The target is a DUF4258 domain-containing protein from Methanospirillum.

Target sequence: MAIDVSGKKFITTIHAYQKMMERSILKEDVVICIKDGTIIRTYDDSKPFPAYLVSHVCKNRTIHVTYAINEAEETIVIITAYEPDPLLWDETYTYKVKK

Starting binder: NEPEEEAEIRLEYLLPIAYYLMGKGSTDARKMLEMFKEAVKRVPPRKKEYWERIYRELRRRVRRFLRRHQ

Co-folded model of the target and the binder:
Amino acid sequence: MAIDVSGKKFITTIHAYQKMMERSILKEDVVICIKDGTIIRTYDDSKPFPAYLVSHVCKNRTIHVTYAINEAEETIVIITAYEPDPLLWDETYTYKVKK
Amino acid sequence: NEPEEEAEIRLEYLLPIAYYLMGKGSTDARKMLEMFKEAVKRVPPRKKEYWERIYRELRRRVRRFLRRHQ
């Protein structure tokens, strides 16, 4: 399931940028993940902007991205990105494994 | 267990959004600060001092921002 991002600009928060640097995740991979990835969590009640967690396999690794949508300004705000820990997620990287 | 994890996830969302809103000149940053304060109440006790410090820093910046935009 994918969100229509046509015509929207992508803004990387300072927090997301720091995490992407630490984890060697390129902005282009994050954008692909948002465009083509699978939404595994929806936070429609998030104020002021709805937020989503998406999962996608980029360059032989799974990446999770959290983003919010500012519809009024046609902007996607990248909150964070990471490579999910296989010990904390099921084999589809969709549900957390409880310990 | 899950409620405490949700509180930290919410704080990790609210912090970058508050800074984004202030950068755009939006006084909605005041609402982000209020939501941040409420979410800090629900974090695990071992994480509370960490998030309260971040809250105090955010509060200082939001108050300064709001004074400039009155």
């Amino acid at each position: 399931m994918a969100i229509d991002v046509s015509g929207k600009k992508f803004i990387t928060t300072i927090h997301a940028y720091q995490k992407m640097m630490e984890r060697s995740i390129l902005k282009e991979d994050v954008v692909i993940c948002i465009k083509d990835g699978t939404i595994i969590r929806t936070y429609d009640d998030s104020k002021p902007f709805p937020a989503y967690l998406v999962s996608h396999v980029c360059k032989n690794r799974t990446i999770h991205v959290t983003y919010a949508i500012n519809e009024a300004e046609e902007t996607i705000v990248i909150i964070t990105a990471y490579e999910p820990d296989p010990l904390l997620w099921d084999e589809t990287y969709t549900y957390k494994v409880k310990k | 267990n899950e409620p405490e994890e949700e509180a930290e996830i919410r704080l990790e969302y609210l912090l970058p959004i508050a800074y984004y809103l202030m950068g755009k000149g939006s006084t909605d940053a005041r609402k982000m600060l209020e939501m941040f304060k409420e979410a800090v109440k629900r974090v695990p006790p071992r994480k509370k001092e960490y998030w309260e410090r971040i809250y105090r820093e955010l509060r200082r910046r939001v108050r300064r921002f709001l004074r400039r935009h009155q």

All structures and binding outcomes here are computed by a prediction model, not measured in a laboratory.

## Step 1: E5->Y and Y13->D

Binder loop residue E5 forms a salt bridge with target K96. Y13, in the binder's first helix, rests against target S46, A51 and I79 and hydrogen-bonds to the backbone of F49. What do E5->Y and Y13->D do together?

Result: Computed binding goes down, and the model cannot place the binder reliably. Losing the salt bridge or putting a charge on a partly nonpolar surface could each be responsible. The starting design remains the running best.

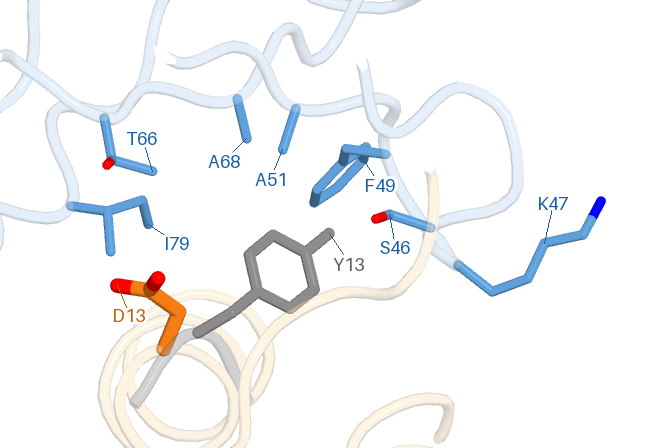
Y13->D is overlaid on the earlier pose near target S46, F49, A51 and I79, with the old side chain gray, the new one orange and the target blue. Dashes in these pictures mark polar contacts in a single prediction; the text counts only contacts that most of the models share.

## Step 2: E12->G and I17->V

In the same helix, E12 only grazes target I79, while I17 nestles against target P48, F49 and I79. How does the binder fare with E12->G and I17->V?

Result: The variant scores far below the running best, with no dependable pose. Glycine may loosen the helix and valine may underfill the hydrophobic patch, but their effects cannot be separated.

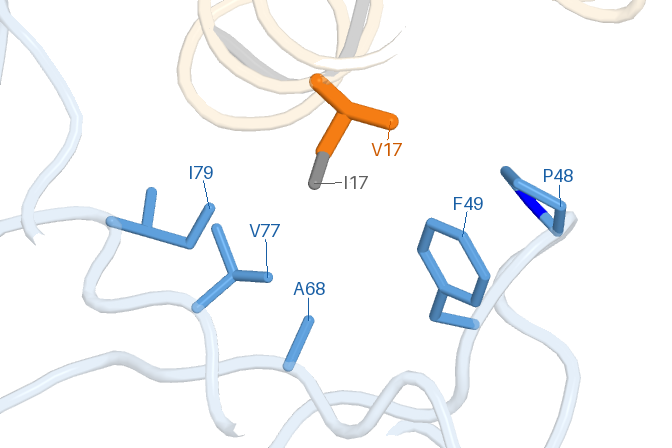
I17->V is overlaid on the earlier pose beside target P48, F49 and I79.

## Step 3: K24->L

Binder K24, also in the first helix, makes a salt bridge with target E73. What happens when K24->L removes the charge?

Result: The substitution is expected to enhance affinity greatly and is carried forward. L24 merely brushes target N70, and binder P16 loses contact with target I79, so the contacts do not explain the gain. A nonpolar, helix-favoring residue may steady this part of the binder.

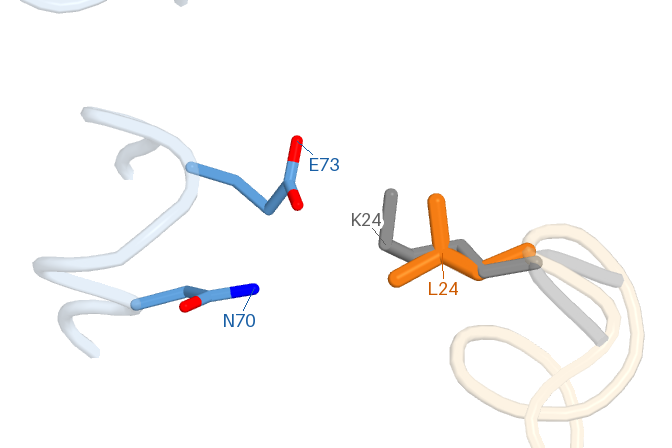
K24->L is shown with target N70 and E73.

## Step 4: Y13->K and Y20->R

Binder Y13 lies against target S46, K47, A51 and I79 and bonds to the F49 backbone. Binder Y20 contacts target F49 and V77 and hydrogen-bonds to N70. What follows from Y13->K and Y20->R?

Result: Predicted binding drops sharply, and the placement becomes uncertain. Flexible, charged chains are probably poor replacements for rings on these largely nonpolar surfaces, though either substitution could dominate.

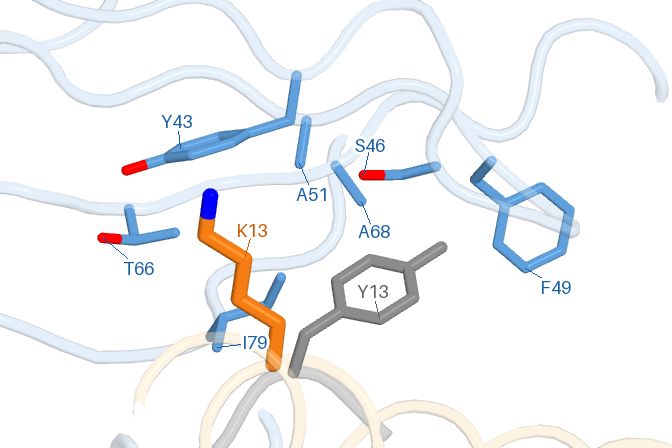
Y13->K is overlaid on the earlier pose near target S46, F49, A51 and I79.

## Step 5: E12->D

Binder E12 has only a glancing contact with target I79. Does E12->D, which keeps the charge on a shorter chain, matter?

Result: It is predicted to be deleterious and is set aside. D12 still grazes I79, and binder M32 gains contact with target K47, which leaves the decline unexplained. Aspartate's weaker helix preference may be a cost when nothing offsets it.

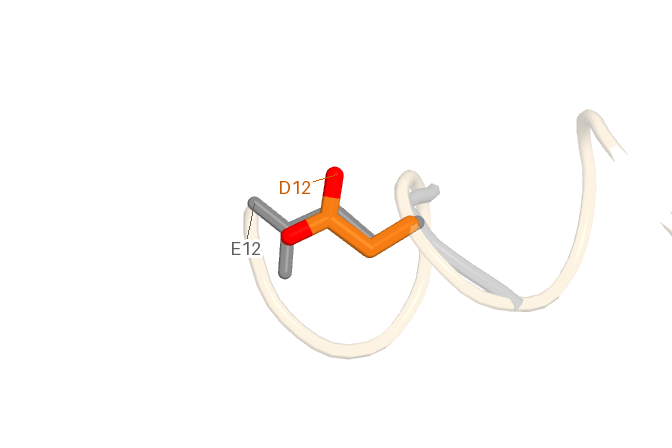
E12->D is shown, with no target residue close enough to draw.

## Step 6: L15->Q and I17->V

Binder L15 leans on target H15, and binder I17 on target F49. Where do L15->Q and I17->V leave the design?

Result: It ranks far worse, without a trustworthy pose. Both substitutions reduce nonpolar surface facing the target rings, a plausible cause. I17->V has now appeared in two poor variants, but never alone.

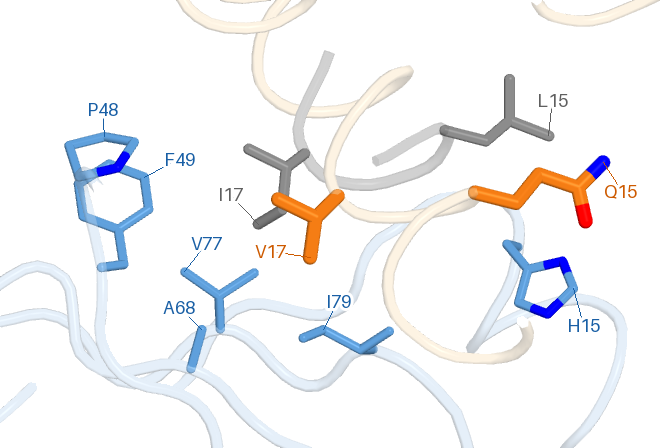
L15->Q and I17->V are shown with target H15, P48, F49 and I79.

## Step 7: E5->M and I17->L

Binder E5 pairs with target K96, and binder I17 sits against target F49. What is the effect of E5->M and I17->L?

Result: The pair is expected to reduce affinity greatly. M5 still touches K96, without a salt bridge, and L17 still meets F49, but the binder shifts. It gains contacts, including M35 with target S46, while Y13 loses its bond to the target F49 backbone and M32 leaves target P48. Either the missing charge or leucine's different branching might cause the shift.

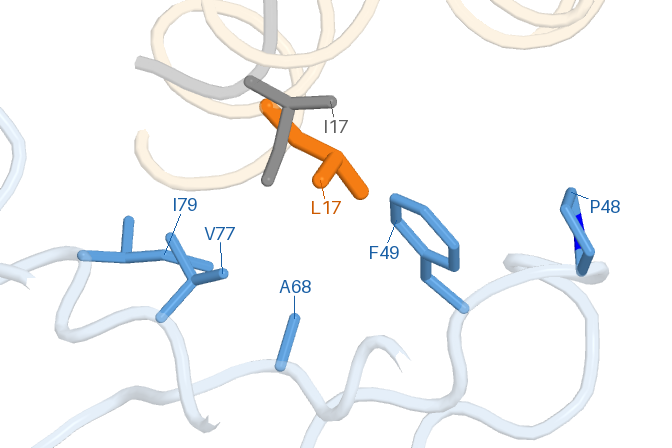
I17->L is shown among target P48, F49, V77 and I79.

## Step 8: L21->Y

Binder L21, one helical turn beyond I17, also contacts target F49. How does the aromatic substitution L21->Y compare?

Result: It scores far below the running best, and no reliable pose emerges. The space beside F49 probably accommodates leucine better than a longer, rigid ring with a polar tip.

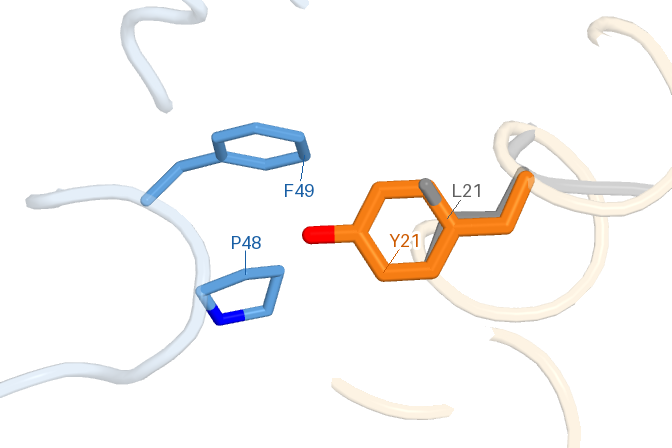
L21->Y is overlaid on the earlier pose next to target P48 and F49.

## Step 9: Y20->V

Binder Y20 covers target F49 and V77 and hydrogen-bonds to N70. What does Y20->V do to binding?

Result: Computed binding falls steeply, and the pose is left in doubt. Valine is hydrophobic, but it lacks both tyrosine's reach and its hydroxyl, which likely accounts for the loss.

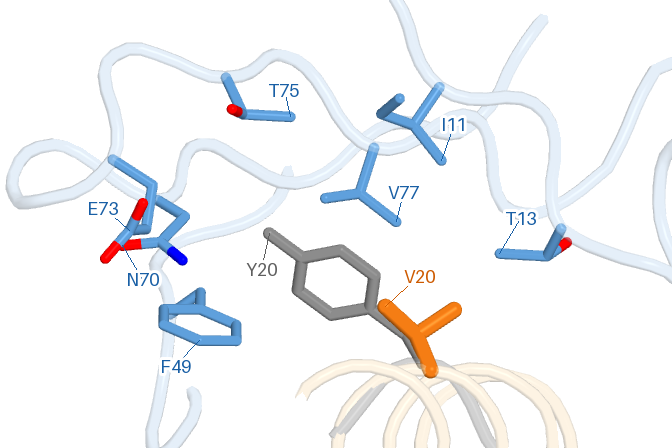
Y20->V is overlaid on the earlier pose near target F49, N70 and V77.

## Step 10: E5->R and L15->V

Binder E5 is salt-bridged to target K96, and binder L15 touches target H15. What comes of E5->R and L15->V?

Result: The combination is predicted to be strongly deleterious, with no convincing placement. Arginine could repel K96, and valine, branched close to the backbone, is a weaker helix former than leucine. Either may contribute.

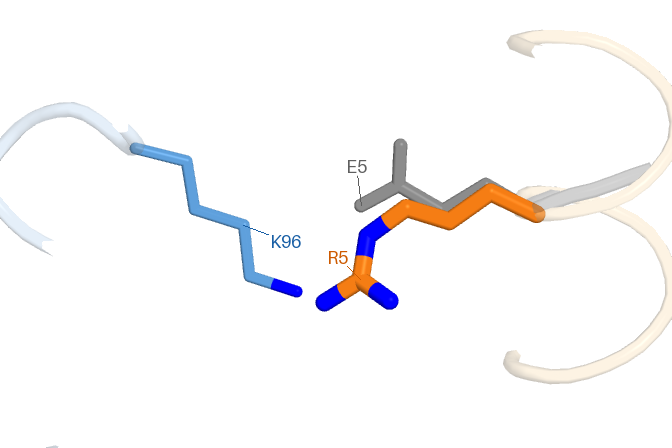
E5->R is overlaid on the earlier pose beside target K96.

## Step 11: P16->S

Binder P16 sits within the first helix, against target T13 and H15. How does P16->S change the ranking?

Result: The variant ranks better and becomes the running best. S16 contacts target I79, binder I17 reaches target V77, binder Y19 meets target T13, and binder Y13 adds a hydrogen bond to the target K47 backbone. Replacing proline with another small residue may let the helix settle more closely.

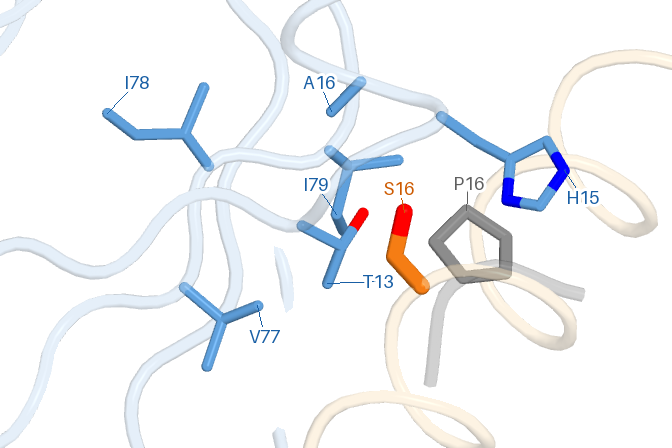
P16->S is shown with target T13, H15, V77 and I79.

## Step 12: S16->I

Binder S16 now lies against target I79. What does the larger, nonpolar side chain of S16->I bring?

Result: Computed binding goes down, so serine stays. I16 touches target H15, A16 and I79, binder I17 regains target I79, and binder E12 forms a salt bridge with target K19. These added contacts do not explain the decline; isoleucine may be too bulky this close to the target.

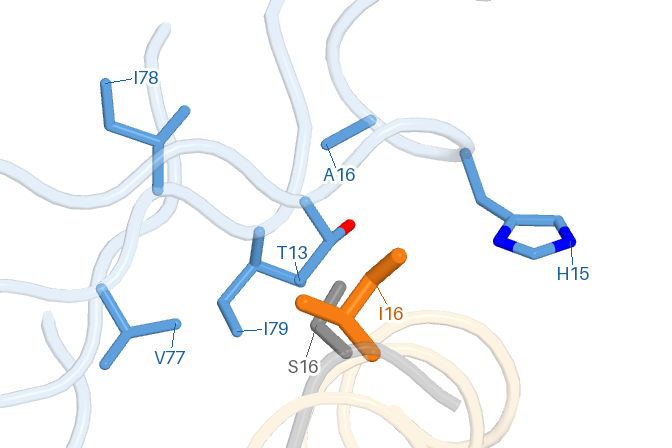
S16->I is shown with target T13, H15, A16 and I79.

## Step 13: E12->D and L15->A

Binder E12 skims target I79 and T80, and binder L15 rests on target H15. What happens when E12->D and L15->A shorten both?

Result: The pair is predicted to be beneficial, and both substitutions are carried forward. D12 hydrogen-bonds to target H15 and contacts T80, while A15 still touches H15. Binder S16 gains a hydrogen bond to target T13 and binder E2 reaches target L88, although binder I17 and Y19 lose target V77 and T13, respectively.

Alanine may make room around H15 and offset aspartate's cost to the helix. However, L15->A is untested alone and S16 was absent in step 5, so neither substitution can take the credit.

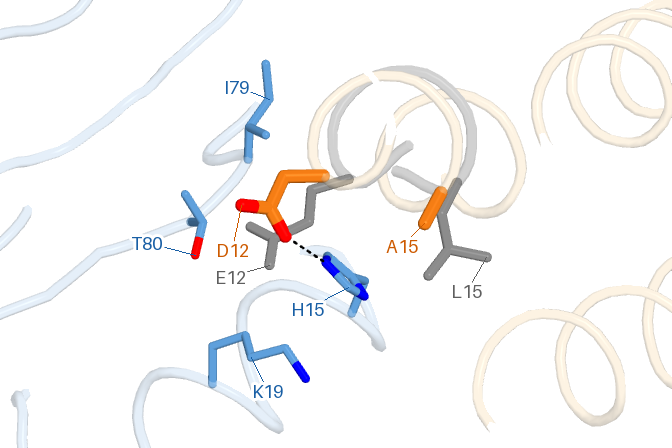
E12->D and L15->A are shown with target H15, K19, I79 and T80.

## Step 14: L24->Q

Binder L24 makes only faint contact with target N70. How much difference does the polar substitution L24->Q make?

Result: The variant scores far below the running best. The binder adopts a different pose, with Q24 just grazing target K9. Leucine has now outranked both lysine and glutamine, which suggests that nonpolar character matters here, though its direct contacts do not show why.

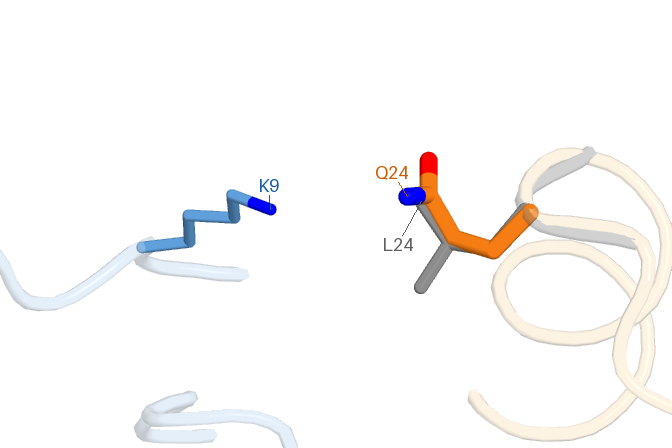
L24->Q is shown near target K9, with the old binder overlaid on the new pose.

## Step 15: E4->F and R46->F

Binder loop residue E4 brushes target K96, and R46, in the binder's third helix, has no lasting target contact. What do E4->F and R46->F contribute?

Result: Together they are predicted to be neutral and are not kept. Neither ring finds a steady target partner, which probably explains the outcome. Binder E5 regains its salt bridge with target K96, while binder N1 loses target R23 and binder E2 loses target Y82 and D85.

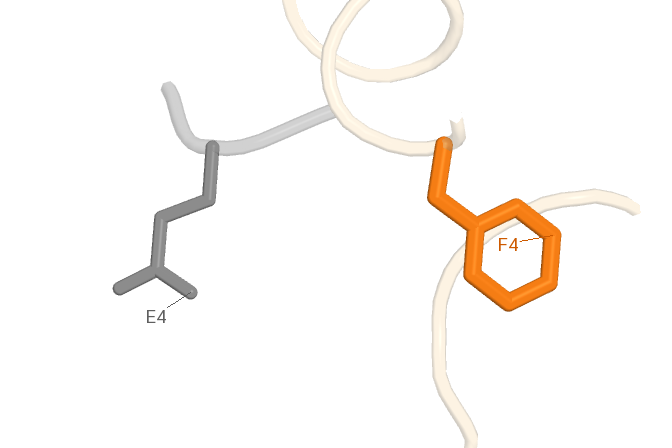
E4->F is shown with the old binder overlaid on the new pose and no target residue close enough to draw.

## Step 16: Y20->V

In the current running best, binder Y20 contacts target F49, N70, T75 and V77 and hydrogen-bonds to N70. How does Y20->V fare in this setting?

Result: It ranks worse, though by less than in step 9. V20 retains only V77. Binder D12 gains a salt bridge with target K19, and binder Y19 and L24 meet target T13 and E73, but binder E2 and S16 lose packing contacts. These rearrangements apparently cannot replace the ring and its hydroxyl.

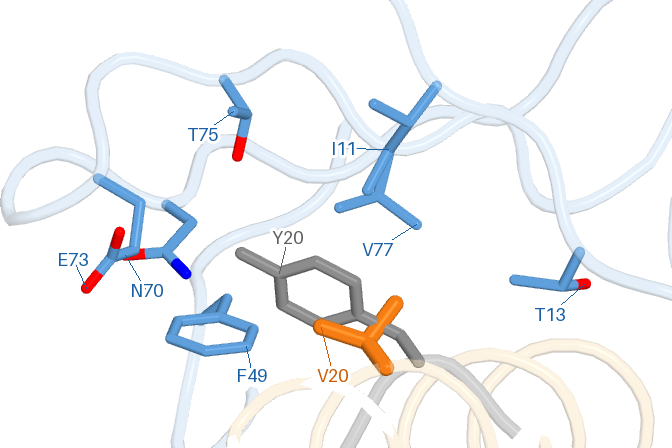
Y20->V is shown with target F49, N70, T75 and V77.

## What the predictions favor

The best design comes from step 13 and carries E12->D, L15->A, P16->S and K24->L. It scores far above the start, and its interface is predicted with confidence.

Final binder: NEPEEEAEIRLDYLASIAYYLMGLGSTDARKMLEMFKEAVKRVPPRKKEYWERIYRELRRRVRRFLRRHQ

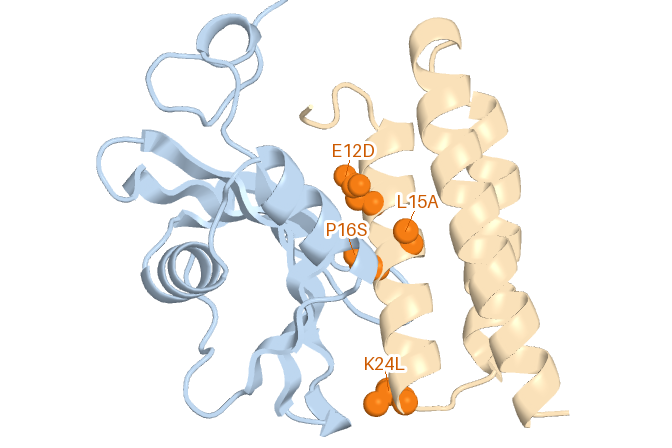
The final complex shows the target in pale blue and the binder in pale orange, with side chains that differ from the start as orange spheres.

The binder's first helix carries most of the modelled interface. Around target F49, the predictions favor tyrosine at binder position 20, reaching V77 and bonding to N70, and leucine at 21. Binder Y13, which bonds to the target K47 and F49 backbone, and binder I17 also appear worth keeping, although neither was changed alone.

Near target T13, H15 and I79, small side chains are favored: serine at binder position 16, and aspartate at 12 together with alanine at 15. Position 24 favors nonpolar leucine even at the price of a salt bridge. Binder E2 adds contacts with target Y82, P84, L88 and W89, and the third helix meets target H15 and K19, but these binder residues are untested.

The predictions argue against shrinking binder Y20, enlarging L21, placing a bulky residue at 16 or a polar one at 24. With less certainty, they also discourage charges at 13 and 20 and the loss of the acid at 5.